The surface this nanobody covers is a mostly helical face of a phage tail protein from Chromobacterium, where aromatic side chains sit among charged ones beside a stretch of loop. Every structure and binding effect here comes from computation, so any of them may be mistaken.

Here is the target: MNQTVKLTSAITLNGVKTDTMTMREPTVGDQLSARKVAGADDGEYELHMFASVLGCAPSDLHQLTMFDYAELQKAWFRLVSRDESAGGEPR

And here is the starting nanobody: QVQLVESGGGLVQAGGSLRLSCAASGNDFSMKLVGWYRQTPGSQRELVATINMFGSSDAGNTNYVDSVKGRFTISGDNAKNTVYLQMSSLKPEDTAVYYCNLKAMKPGSLELYDYWGQGTQVTVSS

We number each chain sequentially, without an antibody scheme. Mutations are always in the nanobody, and I flag the target's residues as such. A script chooses the mutations, and each trial builds on and is compared with the incumbent, the best design so far.

We begin with p.Asp58Ser/p.Ala104Pro. Asp58 in CDR2 forms a salt bridge with target Lys74, while Ala104 in CDR3 grazes target Phe77. The predicted effect on binding is strongly unfavorable, and no reliable pose emerges. Serine gives up the charge and proline constrains the backbone, but we cannot tell which matters.

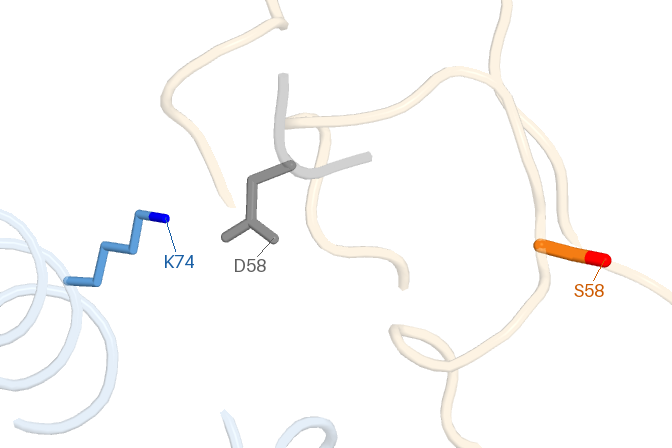
Here p.Asp58Ser is laid onto the incumbent's pose near target Lys74, with the old side chain gray, the new one orange and target residues blue. Dashes in these pictures mark polar contacts in a single prediction; a bond that most other predictions lack is treated as absent in the text.

Trial two is p.Asn52Ser/p.Phe54Ala/p.Leu112Pro. In CDR2, Asn52 hydrogen-bonds to target Asp83, and Phe54 rests on target Lys74, Phe77 and Arg78. Leu112 in CDR3 covers target Phe77, Val80 and Ser81. Basically, these mutations push predicted binding far downward. The model cannot place the nanobody with confidence, plausibly because two loops lose hydrophobic surface at once.

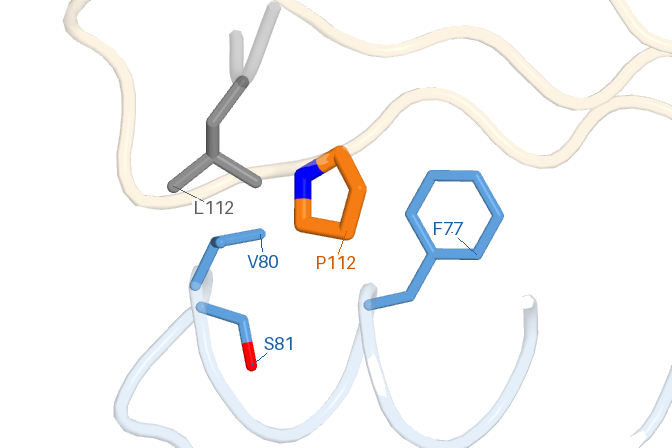
We see p.Leu112Pro beside target Phe77, Val80 and Ser81.

Next comes p.Leu33Phe/p.Phe54Lys/p.Gly108Leu. Leu33 in CDR1 contacts target Phe77 and Asp83, Gly108 in CDR3 just reaches target Asp42, and Phe54 we have met. This variant probably binds much worse, by the prediction, and has no dependable pose. Lysine at 54 would bring positive charge toward target Lys74 and Arg78, although the added bulk at the other positions could also hurt.

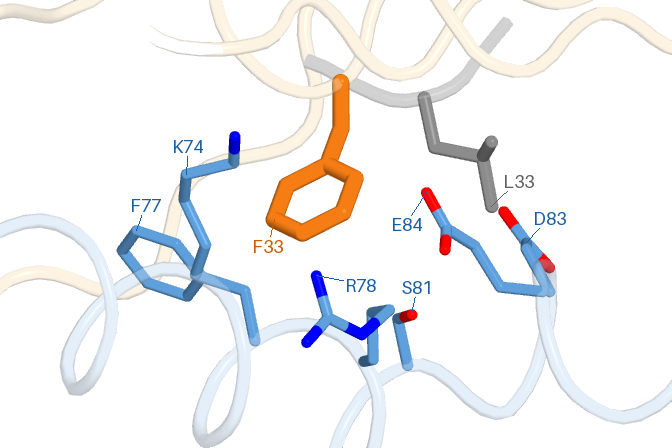
This is p.Leu33Phe among target residues including Phe77, Arg78 and Asp83.

Trial four, p.Phe54Ile/p.Leu112Ile, changes two residues that both lean on target Phe77. The computed effect on binding is unfavorable, and the pose becomes uncertain. Both replacements are hydrophobic, so shape may be the trouble: isoleucine branches next to the backbone and offers no flat ring.

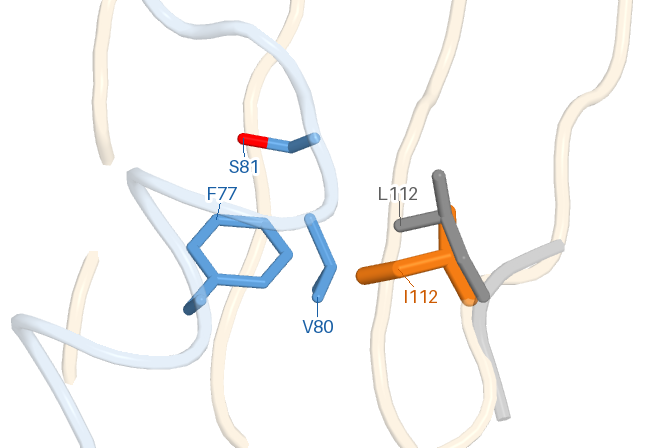
Target Phe77, Val80 and Ser81 are drawn around p.Leu112Ile.

With p.Met31Leu/p.Lys32Val we turn to CDR1. Met31 lies against target Gln73, Lys74 and Phe77, and Lys32 only brushes that phenylalanine. The pair sends expected binding sharply down, leaving no trustworthy pose. Perhaps methionine's flexible chain fits where branched leucine cannot, or perhaps valine disturbs the loop.

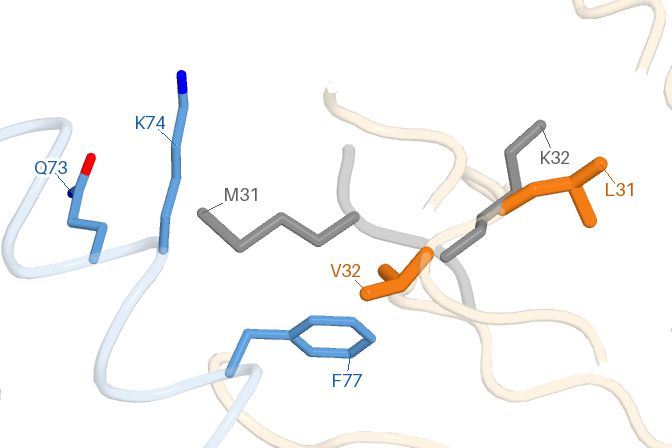
Here p.Met31Leu/p.Lys32Val is laid onto the incumbent's pose by target Gln73, Lys74 and Phe77.

Trial six is p.Leu33Ile/p.Asp58Phe, altering the leucine against target Phe77 and Asp83 and the aspartate paired with target Lys74. The variant is predicted to bind about equally, so the incumbent stays. Ile33 keeps only target Phe77, and Phe58 finds no lasting partner. The pose shifts: Asn52, Asn63 and Leu112 lose contacts, while framework Tyr37 hydrogen-bonds to target Asp83 and Trp116 meets target Pro90. The Asp58 salt bridge therefore looks dispensable, at least in this pose.

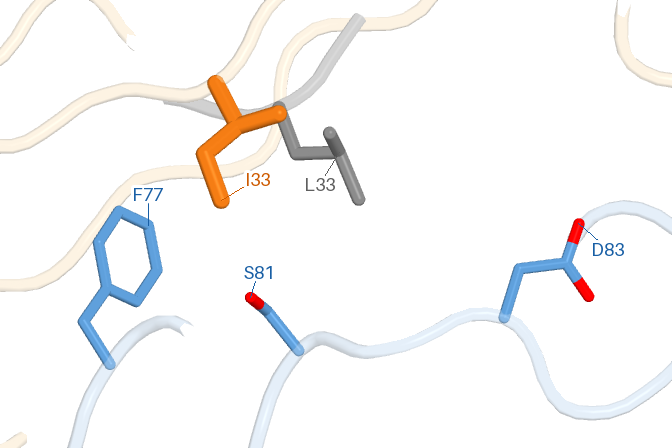
We see p.Leu33Ile near target Phe77, Ser81 and Asp83.

Now take p.Leu110Ile/p.Leu112Asn, both in CDR3. Leu110 nestles among target Tyr45, Glu46, Met49, Phe50 and Trp76, and Leu112 covers target Phe77, Val80 and Ser81. The modelled effect on binding is very unfavorable, with no convincing pose. Reshaping one leucine and making the other polar probably weakens the loop's grip on these largely hydrophobic patches.

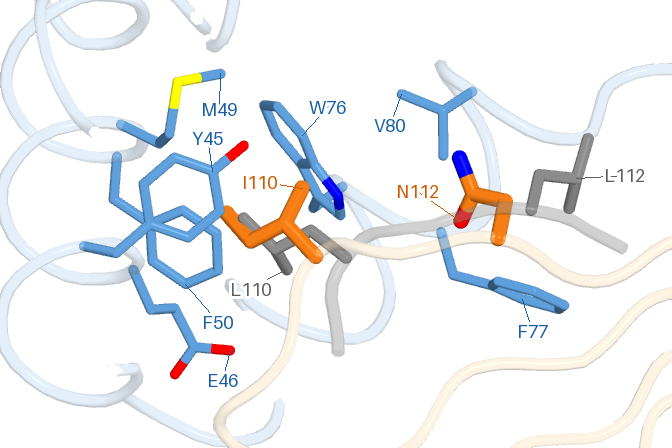
This is p.Leu110Ile/p.Leu112Asn against target residues including Tyr45, Met49, Trp76 and Phe77.

Trial eight is p.Asn52Asp/p.Gly108His/p.Leu112Tyr. It replaces the hydrogen-bond partner of target Asp83, the glycine grazing target Asp42, and again the leucine over target Phe77, Val80 and Ser81. These mutations push predicted binding far upward, and the variant becomes the incumbent.

Asp52 forms a salt bridge with target Arg91. His108 rests on target Asp42 and hydrogen-bonds to target Glu46, with a backbone hydrogen bond as well. Tyr112 covers the same patch as leucine did. Elsewhere, Tyr37 bonds to target Asp83, framework Leu47 meets target Ala86, Leu33 trades target Asp83 for Arg91, and Asn63 lets go of target Ser85. Complementary polar groups and a broader ring could all help, and none can take the credit alone.

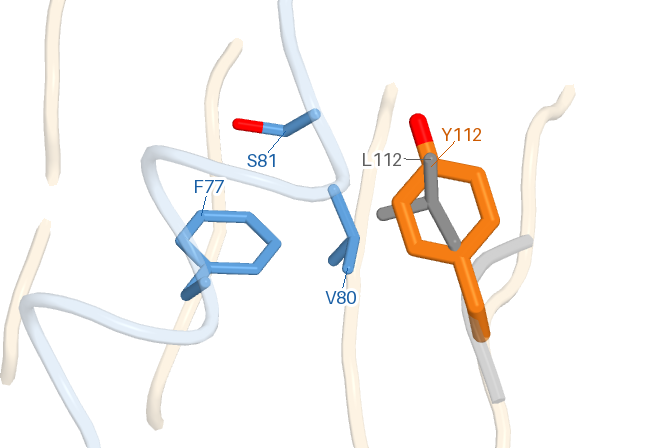
Target Phe77, Val80 and Ser81 are shown with p.Leu112Tyr.

From there we try p.Asp52Glu/p.Met105Leu. Asp52 pairs with target Arg91, and Met105 in CDR3 lies on target Trp76 and Phe77. The variant probably binds better, as computed, and both mutations carry forward. Glu52 now pairs with target Arg78, and Leu105 keeps both aromatic neighbors. Leu33 and Leu47 lose their hold on the target's loop, and Phe54 leaves target Arg78. Glutamate's longer reach or leucine's lower flexibility may outweigh those losses.

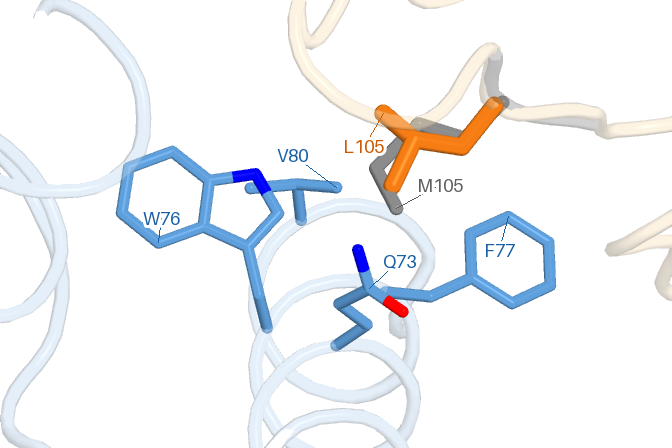
We see p.Met105Leu beside target Gln73, Trp76, Phe77 and Val80.

Trial ten is p.Phe54Tyr/p.Leu110Pro. Phe54 now touches target Lys74 and Phe77, and Leu110 occupies the pocket around target Phe50 and Trp76. The predicted effect on binding is heavily unfavorable. Tyr54 keeps its neighbors. Pro110 gains a backbone hydrogen bond to target Trp76 but misses target Phe50, and His108 loses its contacts. New salt bridges, Lys106 to target Asp42 and Glu111 to target Arg35, do not compensate. I suspect proline bends the loop and underfills the pocket.

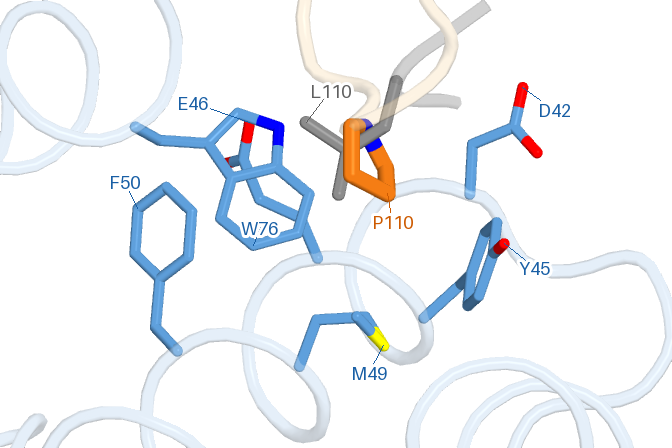
This is p.Leu110Pro among target residues including Tyr45, Phe50 and Trp76.

Next is p.Thr50Ile/p.Leu110Asp, changing a CDR2 threonine with no stable target contact and that same pocket leucine. Basically, expected binding drops steeply, and no credible pose remains. Burying a carboxylate among hydrophobic residues, close to the like-charged target Glu46, is the likely cost, though Ile50 may contribute.

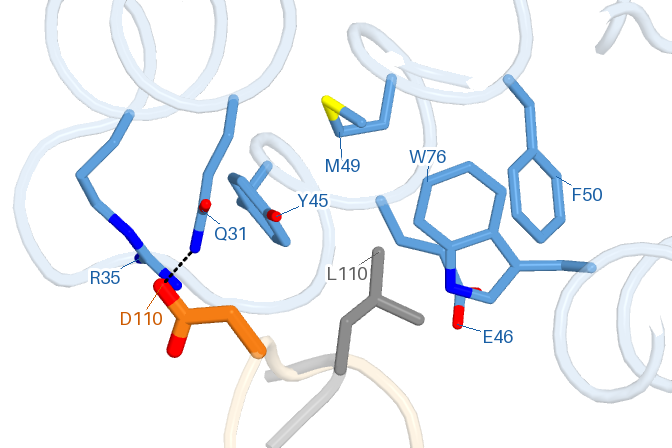
Here p.Leu110Asp appears with target residues including Glu46, Met49, Phe50 and Trp76.

Trial twelve is p.Leu33Phe/p.Lys103Arg/p.Ala104Val. Leu33 contacts target Phe77, Lys103 in CDR3 lies on target Ser81, and Ala104 skims target Phe77. The model says this variant probably binds much worse. Phe33 and Glu52 add packing against target Arg78, Arg103 moves to target Phe77, and Val104 stays marginal. Meanwhile Leu105 loses target Trp76, and Tyr112 loses target Ser81. The larger side chains may crowd the middle of the interface and displace CDR3.

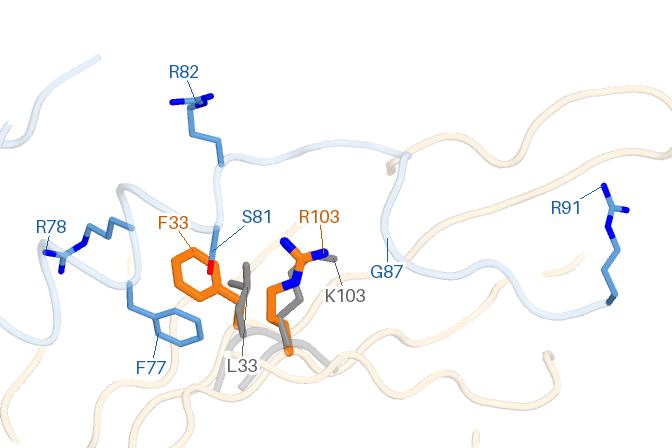
We see p.Leu33Phe/p.Lys103Arg near target residues including Phe77, Arg78 and Ser81.

Then comes p.Lys32Phe/p.Leu33Ser/p.Ser109Tyr. Lys32 brushes target Phe77, Leu33 presses against it, and Ser109 in CDR3 touches target Asp42. The computed effect on binding is strongly unfavorable, and the nanobody's placement is unresolved. Serine at 33 would strip hydrophobic cover from that target ring, but either new aromatic could also be responsible.

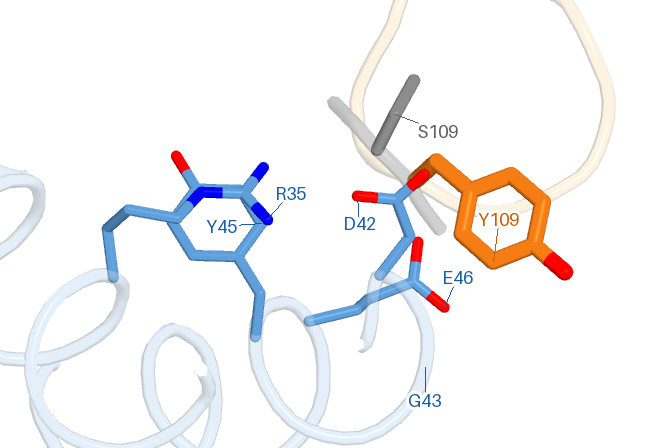
This is p.Ser109Tyr beside target residues including Arg35, Asp42 and Glu46.

Trial fourteen, p.Thr50Gln/p.Leu110Gly, returns to the unengaged threonine and the leucine reaching target Phe50 and Trp76. It drives predicted binding far down. Neither new residue holds a target contact. Leu105 slips from target Trp76 to Val80, and Tyr112 loses target Phe77, although His108 adds packing on target Glu46. Glycine leaves the pocket empty, which suggests that leucine anchors the whole loop.

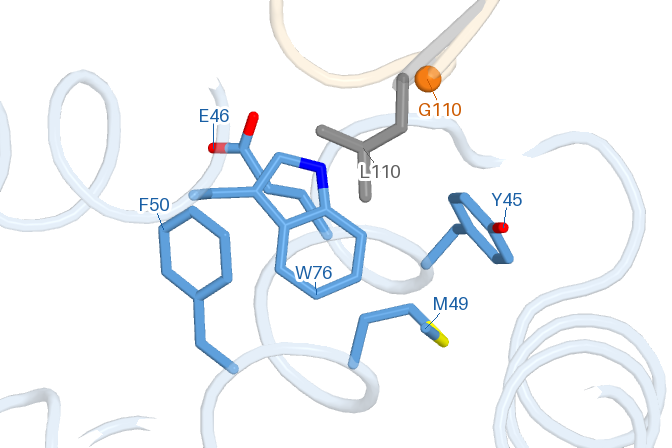
Target Tyr45, Glu46, Met49, Phe50 and Trp76 surround p.Leu110Gly.

Now consider p.Phe54Trp/p.Pro107Asn/p.Ser109Tyr. Phe54 rests on target Lys74 and Phe77, Pro107 in CDR3 lightly touches target Glu46 and Gln73, and Ser109 meets target Asp42. The variant is expected to bind much worse. Each replacement keeps its predecessor's contacts, yet Leu105 loses target Trp76, and His108 loses target Asp42. Those changes hardly explain so large a drop, though removing proline may loosen the loop.

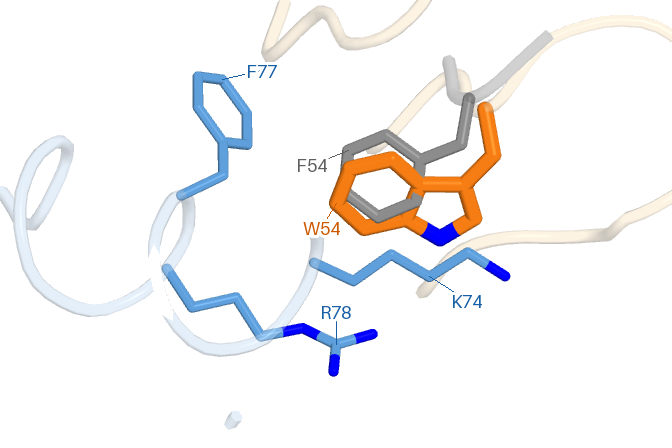
We see p.Phe54Trp next to target Lys74, Phe77 and Arg78.

Trial sixteen is p.Lys32Arg/p.Pro107Glu. Both old residues are peripheral, Lys32 near target Phe77 and Pro107 near target Glu46 and Gln73. The modelled effect on binding is very unfavorable. Arg32 remains peripheral, and Glu107 makes no lasting contact. Leu105 and His108 suffer the same losses as in the previous trial, and Tyr37 releases target Asp83. Both trials remove Pro107, hinting that it holds CDR3 in shape, although neither changes it alone.

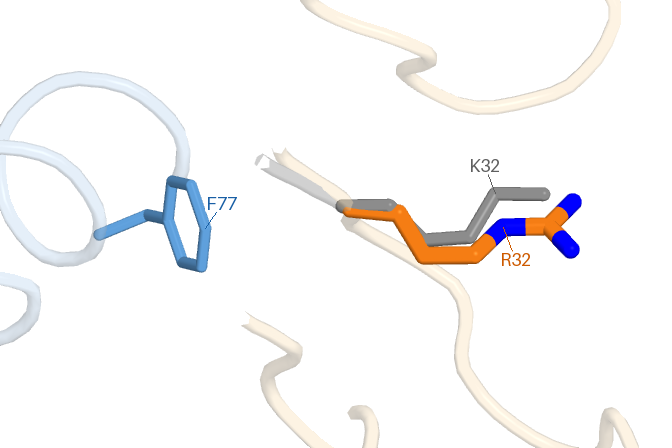
This is p.Lys32Arg beside target Phe77.

We come to p.Met53Ile/p.Phe54Tyr in CDR2. Met53 has no regular target partner, and Phe54 lies on target Lys74 and Phe77. This pair pushes predicted binding upward and is kept. Ile53 stays off the target, and Tyr54 preserves the ring's contacts. Leu33 regains target Arg91, Leu47 regains target Ala86, and Glu52 adds a salt bridge to target Arg91. A subtle resettling of CDR2 might explain this. Tyr54 also appeared in trial ten, which points to Pro110 as the trouble there.

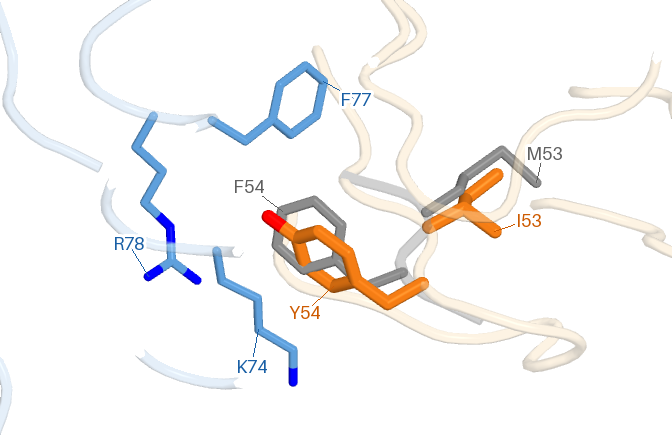
Here p.Met53Ile/p.Phe54Tyr is shown with target Lys74, Phe77 and Arg78.

That design is the best overall, with a confidently modelled interface and far better predicted binding than the start. It carries p.Asn52Glu/p.Met53Ile/p.Phe54Tyr/p.Met105Leu/p.Gly108His/p.Leu112Tyr.

Its sequence is: QVQLVESGGGLVQAGGSLRLSCAASGNDFSMKLVGWYRQTPGSQRELVATIEIYGSSDAGNTNYVDSVKGRFTISGDNAKNTVYLQMSSLKPEDTAVYYCNLKALKPHSLEYYDYWGQGTQVTVSS

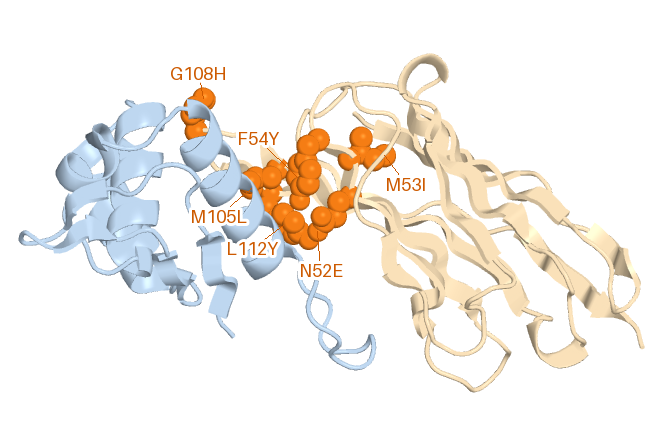
The whole final complex shows the target in pale blue and the nanobody in pale orange, with side chains that differ from the start as orange spheres.

So what does this target want? The predictions favor leucine at 110, filling the pocket of target Tyr45, Met49, Phe50 and Trp76. They favor hydrophobic cover around target Phe77, supplied by Met31, a medium-sized aliphatic residue at 33, phenylalanine or tyrosine at 54, Leu105 and Tyr112. Around that core they favor polar partners: glutamate at 52 for target Arg78 and Arg91, histidine at 108 for target Asp42 and Glu46, and Tyr37 for target Asp83.

They disfavor shrinking or charging position 110, removing the ring at 54, adding bulk at 33, 103 and 109, and replacing Lys32 or Pro107, however little those two touch. Every mutation came with others, so treat these as inferred preferences that still need an experiment.